# A nanobody against the helical face of a Marinicauda GAF domain protein

A phenylalanine projects from a helix of the target, a GAF domain-containing protein from Marinicauda, and joins a second phenylalanine and a methionine in a largely nonpolar patch. A nanobody directed at this surface was edited in successive trials, each starting from the running best. All structures and binding outcomes described here were computed rather than measured.

Target sequence: MASMTDAERVAALRRYQVLDTDPDPRFQAITNTAAIALDVPIALVTLVDESRQWFKARHGLDVCETEREISFCTHAIVSTEPFIVEDAASHPVFKNNPLVTGHPFIRFYAGIPLIDKQGAALGTFCIIDAQPRTLKDDELTMLFGFAQFAMTALTAHRQKIEMETDSSLRTGS

Starting nanobody: QVQLVESGGGLVQAGGSLRLSCAASGFTFDIFMMAWYRQAPGKEREWVAAIFGINDSLKYADSVKGRFTISRDNAKNTVYLQMNSLKPEDTAVYYCYVFDETAYWGQGTQVTVSA

Computed backbone of the complex, before any changes:
């Protein structure tokens, strides 16, 4: 990941052909289940494009994207490690962020980067709360599990498109 | 193939008890989440209770805490919902739910609580 440019990362993301696609029950079940499991009001499958973060699935949030500059997920994708902000209101980077000072009034953010087999960080699986929080070890294990479910769903989506493309080429498209 | 078979629904008087069962087949070990949802007439489907395989945690909707108990029998791959102190507002179709990479739903079993 550290050797990949952002342009290369965005190109990898776009090859998934998942941006701006219709809601998908597989991804939505992941976010809905995570909200119950981790007792959070907001859970997201996010994809970090060139200038925006776009939500493939969302629980507890009405918007389908934000500008990349205000996203927490942009910070999460620079490493393969979890990115956790226990209290955004006291964090030197985020305390004046529009998502902290206004809706959804983020206080707690935890994001796991979604890394594909080529090392591209496509986005995150993340959970968000309006209250400060520290994750326990078993909760962090669950968060990794949901990130894996999301990455598996992204891989399946890409494989389905690749099969459809191959079938079209075989029929002389 | 994944199959979820619910049983145990029926008619009961307020204050009574019922025990719902859901047998899950076609899954490997360590199902991530087994749960119950319900849908009352004219309302949206709502989550009731869940059990998570990874840490044995149990979660309950506020409306059923203290009255309902979710449990599972791993040998039978079966989840149960013990419903005590039933109220007319518990009247609904109860759906078994399994999440393991994706969601699976049962066909539902009717629970009717008469005054």
């Amino acid at each position: 990941m550290a050797s990949m440019t952002d342009a290369e990362r965005v190109a990898a993301l776009r090859r998934y052909q998942v941006l701006d696609t219709d809601p998908d029950p597989r991804f939505q079940a992941i976010t809905n289940t995570a909200a119950i499991a981790l007792d959070v009001p907001i859970a997201l499958v996010t994809l970090v494009d060139e200038s925006r973060q776009w939500f493939k699935a969302r629980h507890g949030l009405d918007v389908c994207e934000t500008e990349r500059e205000i996203s927490f997920c942009t910070h999460a994708i620079v490493s393969t490690e979890p990115f956790i902000v226990e209290d955004a209101a006291s964090h030197p980077v985020f305390k004046n962020n529009p998502l902290v000072t206004g809706h959804p009034f983020i206080r707690f953010y935890a994001g796991i980067p979604l890394i594909d087999k080529q090392g591209a960080a496509l986005g995150t699986f993340c959970i968000i709360d309006a209250q400060p929080r520290t994750l326990k070890d078993d909760e962090l294990t669950m968060l990794f599990g949901f990130a894996q479910f999301a990455m598996t769903a992204l891989t399946a989506h890409r494989q389905k498109i690749e099969m459809e493309t191959d079938s079209s080429l075989r029929t002389g498209s | 193939q994944v199959q979820l078979v619910e049983s145990g629904g029926g008619l009961v008087q307020a204050g009574g008890s019922l025990r719902l069962s859901c047998a899950a087949s076609g899954f490997t070990f360590d199902i991530f989440m087994m749960a119950w949802y319900r849908q009352a007439p004219g309302k949206e489907r709502e989550w009731v209770a869940a059990i998570f395989g990874i840490n044995d945690s149990l979660k309950y909707a506020d409306s059923v805490k203290g009255r309902f108990t979710i449990s599972r029998d791993n040998a039978k791959n079966t989840v149960y919902l013990q419903m005590n102190s039933l109220k007319p507002e518990d009247t609904a179709v109860y759906y078994c739910y399994v999440f393991d990479e994706t969601a699976y739903w049962g066909q539902g079993t009717q629970v009717t609580v008469s005054a």

Residues are numbered sequentially along each chain, not by an antibody scheme, and every edit was to the binder. At the start, the binder's CDR1 lay against target T33, F146 and F149, and its CDR2 met target I36, A37, D138 and M142. CDR3 spanned target R26, A29, I30, T33 and F149.

## CDR2 and the charged rim

Trial 1 made the CDR2 edit S57->K, which was predicted to impair binding. The serine had no stable partner, and the lysine only grazed target D138. Two polar links disappeared elsewhere: the hydrogen bond from binder N55 to target D138 and the salt bridge from binder E101 to target R26. The new charge apparently offered too little in return.

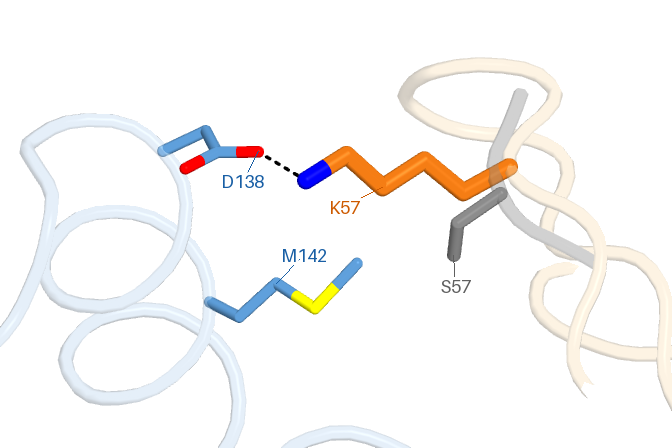
S57->K beside target D138 and M142, with the old side chain in gray, the new one in orange and target residues in blue. The close-ups each come from a single predicted structure, whose polar contacts are dashed; some don't hold up in repeat predictions, and the text doesn't count them.

Trial 2 combined F52->I with S57->K and came out ahead in the prediction. In CDR2, F52 had touched target I36, A37 and M142, whereas isoleucine touched only A37, and K57 sat near the like charge of target K136. However, binder F32 gained target M142, and binder M33 gained target I36. Since the lysine alone had been unfavorable, the gain pointed to isoleucine, whose smaller bulk may have let CDR1 settle closer. Both edits were carried forward.

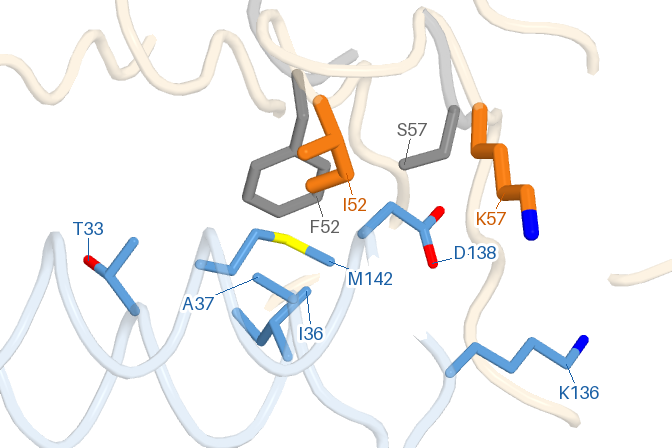
F52->I and S57->K with target T33, I36, A37, K136, D138 and M142.

## CDR1 and CDR3 across the helices

In trial 3, M33->L and E101->I together weakened predicted binding. Methionine in CDR1 had reached target T33 and I36, but the shorter, branched leucine reached only T33. In CDR3, isoleucine lay against target F149, as glutamate had. Either the lost reach or the lost charge could have been responsible.

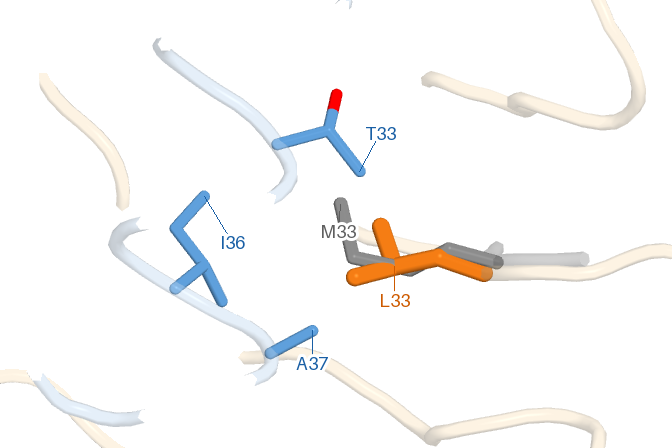
M33->L with target T33, I36 and A37.

Trial 4 paired F32->L with F99->W, and the design was predicted to bind far more weakly. Leucine in CDR1 kept target F149 but gave up M142 and F146. Tryptophan in CDR3 retained target A29, I30, T33 and F149 and added F146. The larger ring may have crowded the helices, although its effect could not be separated from the leucine's.

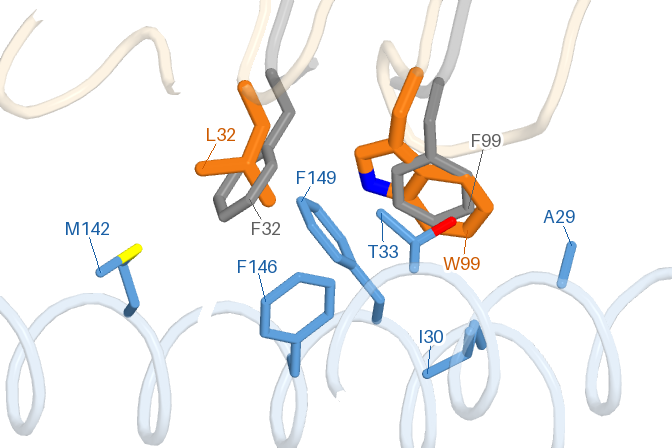
F32->L and F99->W among target A29, I30, T33, M142, F146 and F149.

The CDR3 edit Y97->L, in trial 5, came out behind in the prediction. Tyrosine had formed a hydrogen bond to target T33, while leucine, shorter and lacking a hydroxyl, made no lasting contact. This suggested that the threonine benefited from a polar partner in its nonpolar surroundings.

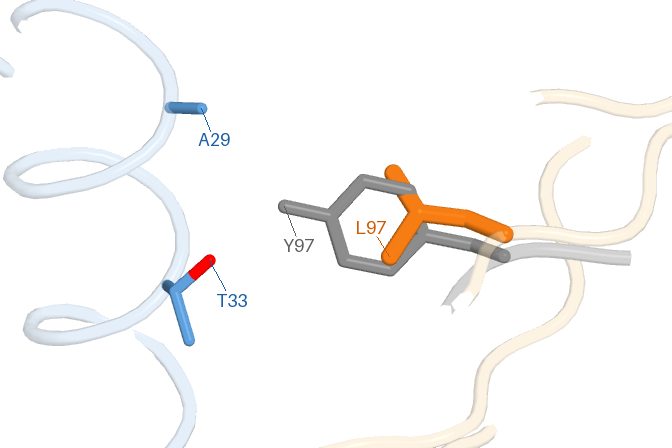
Y97->L with target A29 and T33.

Trial 6 introduced F32->V, which was predicted to improve binding and entered the running best. Valine let go of target M142 but stayed against F146 and F149, and binder K59 gained a contact with target I36. A compact side chain seemed sufficient opposite the two aromatic rings, and may have eased the seating of CDR2.

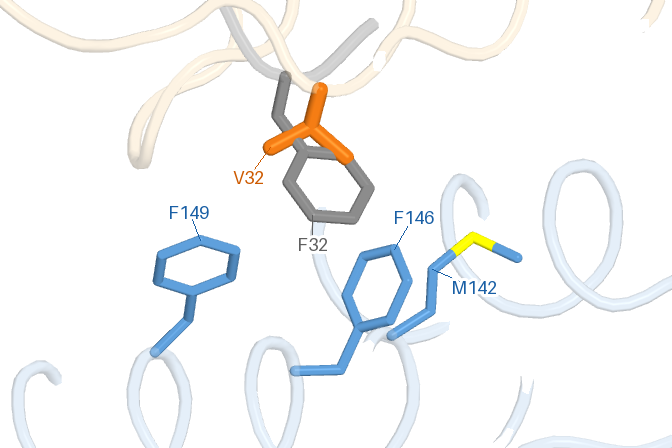
F32->V with target M142, F146 and F149.

With T102->E in trial 7, predicted binding was essentially unchanged, and the edit was not kept. The CDR3 threonine had no consistent contact, whereas glutamate lay along target R26 and formed a salt bridge with it. Exposed ion pairs often barely repay the cost of displacing water, which may have been the case here.

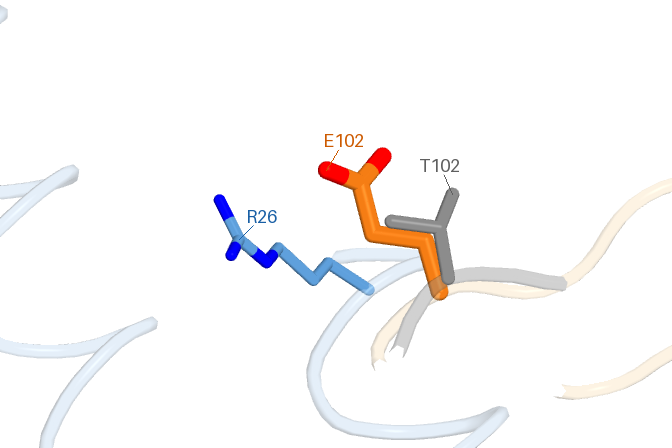
T102->E beside target R26.

## The nonpolar contacts of CDR2 and CDR3

Trial 8 joined I54->P to F99->R and fell far behind in the prediction. In CDR2, I54 had rested on target T141 and M142, while binder F99 had bridged target A29, I30, T33 and F149. The edited nanobody could not be placed reliably, so its contacts were unknown. Proline could have distorted the loop, and arginine could have brought an unpaired charge into a nonpolar site.

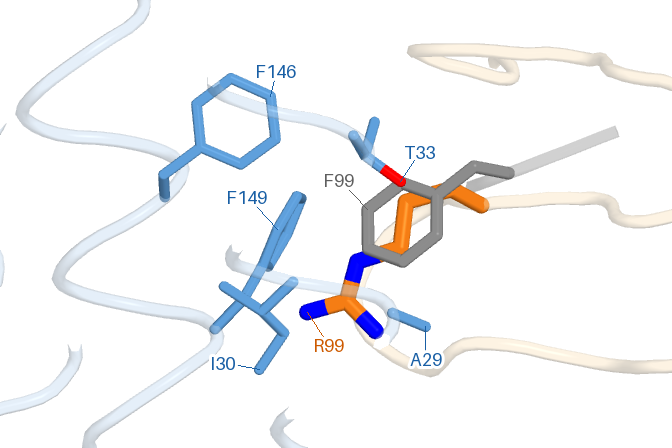
F99->R with target A29, I30, T33, F146 and F149.

Predicted binding was also much weaker after I52->Y in trial 9. Isoleucine by then touched both target A37 and M142, and tyrosine did the same. Nearby, however, binder V32 lost target F146 and binder I54 lost target M142. The ring probably propped its neighbors away from the surface, consistent with the earlier gain on replacing phenylalanine here.

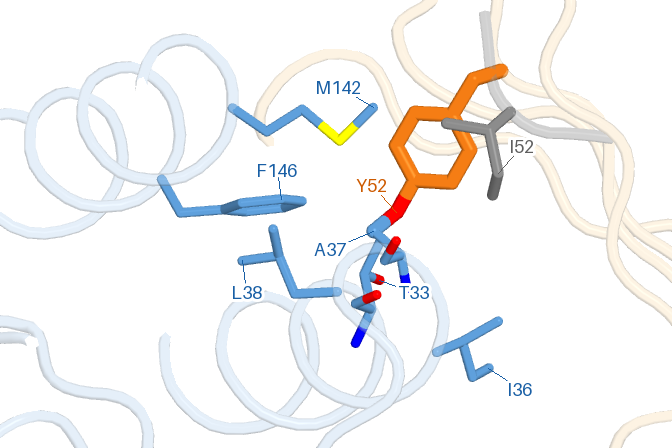
I52->Y among target T33, I36, A37, L38, M142 and F146.

Trial 10 tested I52->L, which came out about level in the prediction. Leucine preserved the contacts with target A37 and M142, and binder K57 no longer sat close to target K136, without evident benefit. The position appeared to accept an aliphatic side chain of this size with either branching pattern. Isoleucine stayed in the running best.

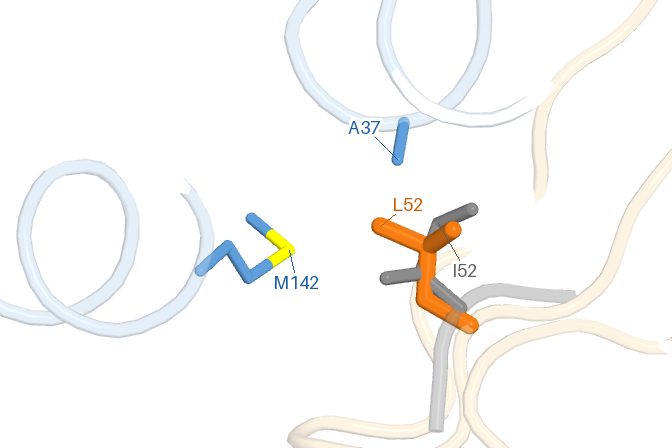
I52->L with target A37 and M142.

In trial 11, the CDR3 edits F99->I and E101->Y were predicted to impair binding severely. Both original residues had touched target F149, and the phenylalanine had also reached target A29, I30 and T33. No dependable arrangement of the new complex emerged, and this trial alone could not divide the loss between the edits.

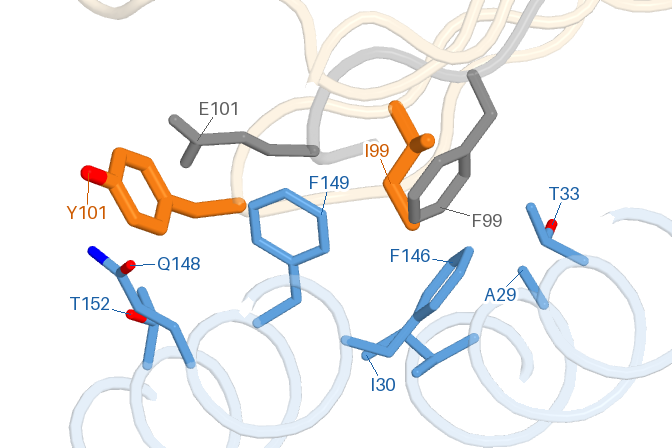
F99->I and E101->Y with target A29, I30, T33, F146, Q148, F149 and T152.

The single edit F99->G, in trial 12, left predicted binding far weaker. Glycine removed the ring that had linked target A29, I30 and T33 on one helix to F149 on the other, and the nanobody's placement became uncertain. That ring therefore appeared to anchor the interface.

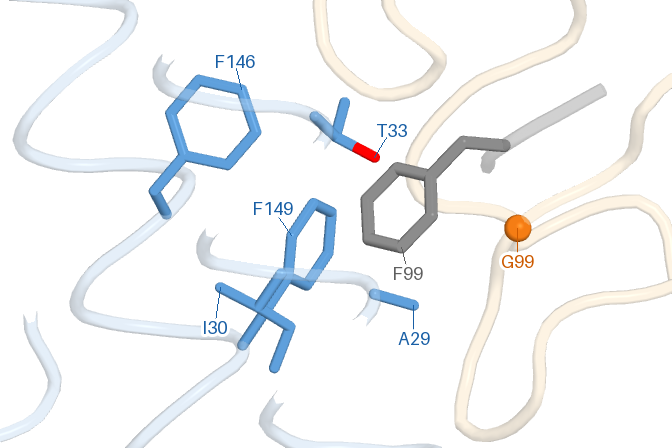
F99->G with target A29, I30, T33, F146 and F149.

Trial 13 made E101->Y alone, and the design was predicted to bind more weakly. Tyrosine kept glutamate's contact with target F149, and binder F99 gained target F146, so the contacts did not explain the decline. The milder loss did suggest that isoleucine at binder position 99 had contributed substantially in trial 11.

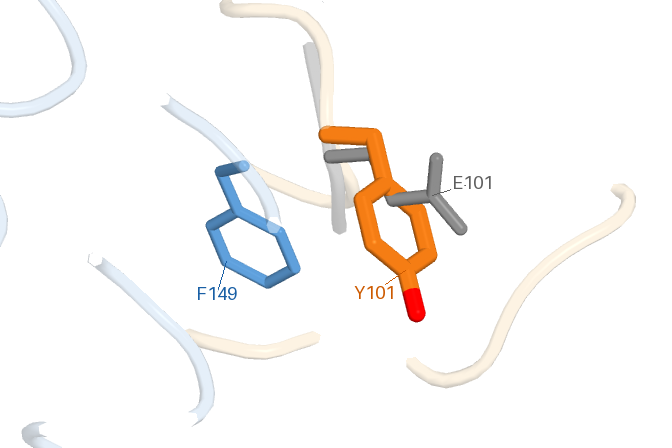
E101->Y beside target F149.

## The T33 helix and the surrounding binder loops

A50->M, the CDR2 edit of trial 14, came out far behind in the prediction. Alanine had only brushed target I36, whereas methionine pressed against I36 and A37. Binder M33 shifted from target I36 to A37 and F146, binder F99 gained target F146, and binder V32 lost both target phenylalanines. The added bulk seemed to win its contacts by displacing CDR1.

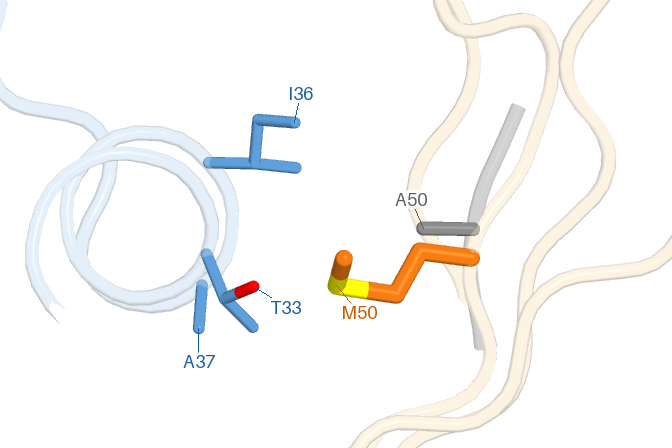
A50->M with target T33, I36 and A37.

In trial 15, Y97->G was predicted to impair binding greatly. The hydrogen bond to target T33 vanished with nothing in its place, and binder K59 lost target I36 and A37. Leucine had also broken that bond, in an earlier design and at less cost, so the bulk of the tyrosine may have supported the interface as well.

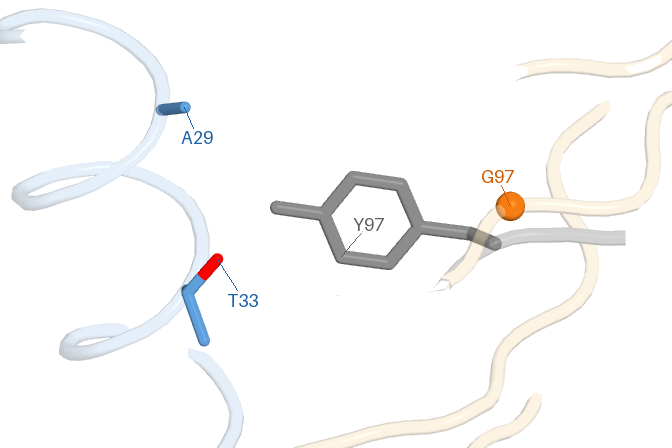
Y97->G with target A29 and T33.

Trial 16 made A103->L in CDR3, and predicted binding was much weaker. Leucine turned alanine's marginal touch on target A29 into a full contact, while binder K59 lost target A37. A larger group at one end of this helix may have tilted the nanobody away from the other.

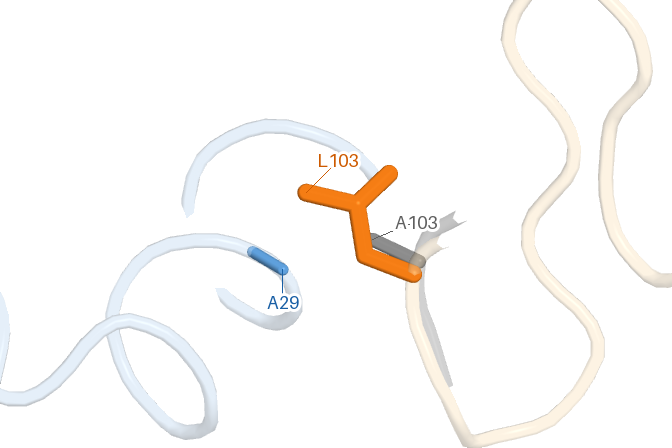
A103->L beside target A29.

After F99->L in trial 17, the nanobody was predicted to bind far more weakly. Phenylalanine had covered target A29, I30, T33 and F149, but the leucine variant gave no trustworthy model of the complex. Nonpolar character alone seemed insufficient without the breadth and flat shape of the ring.

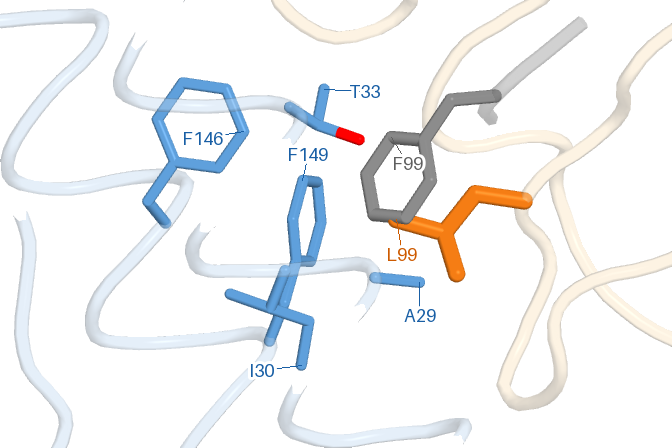
F99->L with target A29, I30, T33, F146 and F149.

Trial 18 made the CDR1 edit F29->G, which was predicted to improve binding and was kept. Neither residue had a persistent contact with the target, so the contacts offered no explanation. Glycine may have acted indirectly, by allowing the loop to adopt a more suitable shape.

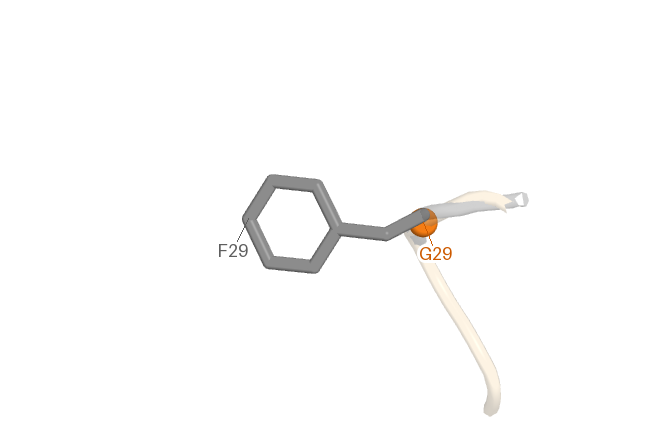
F29->G, with no target residue near enough to be drawn.

## The interface as a whole

The best design overall carried F29->G, F32->V, F52->I and S57->K. It was predicted to bind far more tightly than the starting nanobody, and its interface was modelled with confidence.

Final nanobody: QVQLVESGGGLVQAGGSLRLSCAASGFTGDIVMMAWYRQAPGKEREWVAAIIGINDKLKYADSVKGRFTISRDNAKNTVYLQMNSLKPEDTAVYYCYVFDETAYWGQGTQVTVSA

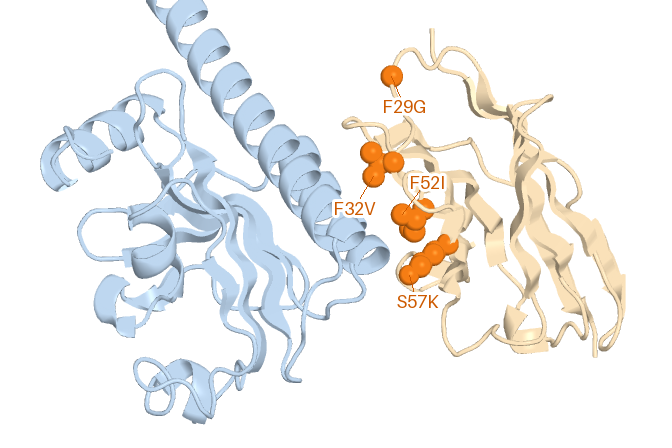
The final complex, with the target in pale blue, the binder in pale orange and the side chains that differ from the start as orange spheres.

The predictions favored a binder built around two CDR3 aromatics: F99, which finally spanned target A29, I30, T33, F146 and F149, and Y97, hydrogen-bonded to target T33. Around them they favored modest aliphatic side chains, with valine at binder position 32 facing the target phenylalanines, and isoleucine or leucine at 52 facing target A37 and M142. They also preferred glycine to phenylalanine at binder position 29, and glutamate to tyrosine at 101. Binder M33, W47, I54, N55 and K59 completed the contact surface, although none was tested alone, and K57 was retained without any sign of a benefit of its own.

The changes to avoid, according to the predictions, were replacing binder F99 or Y97, placing an aromatic ring at 52, and putting bulky side chains in place of the alanines at 50 and 103. Extra contacts were no guarantee of stronger predicted binding, particularly when they came at the expense of existing ones.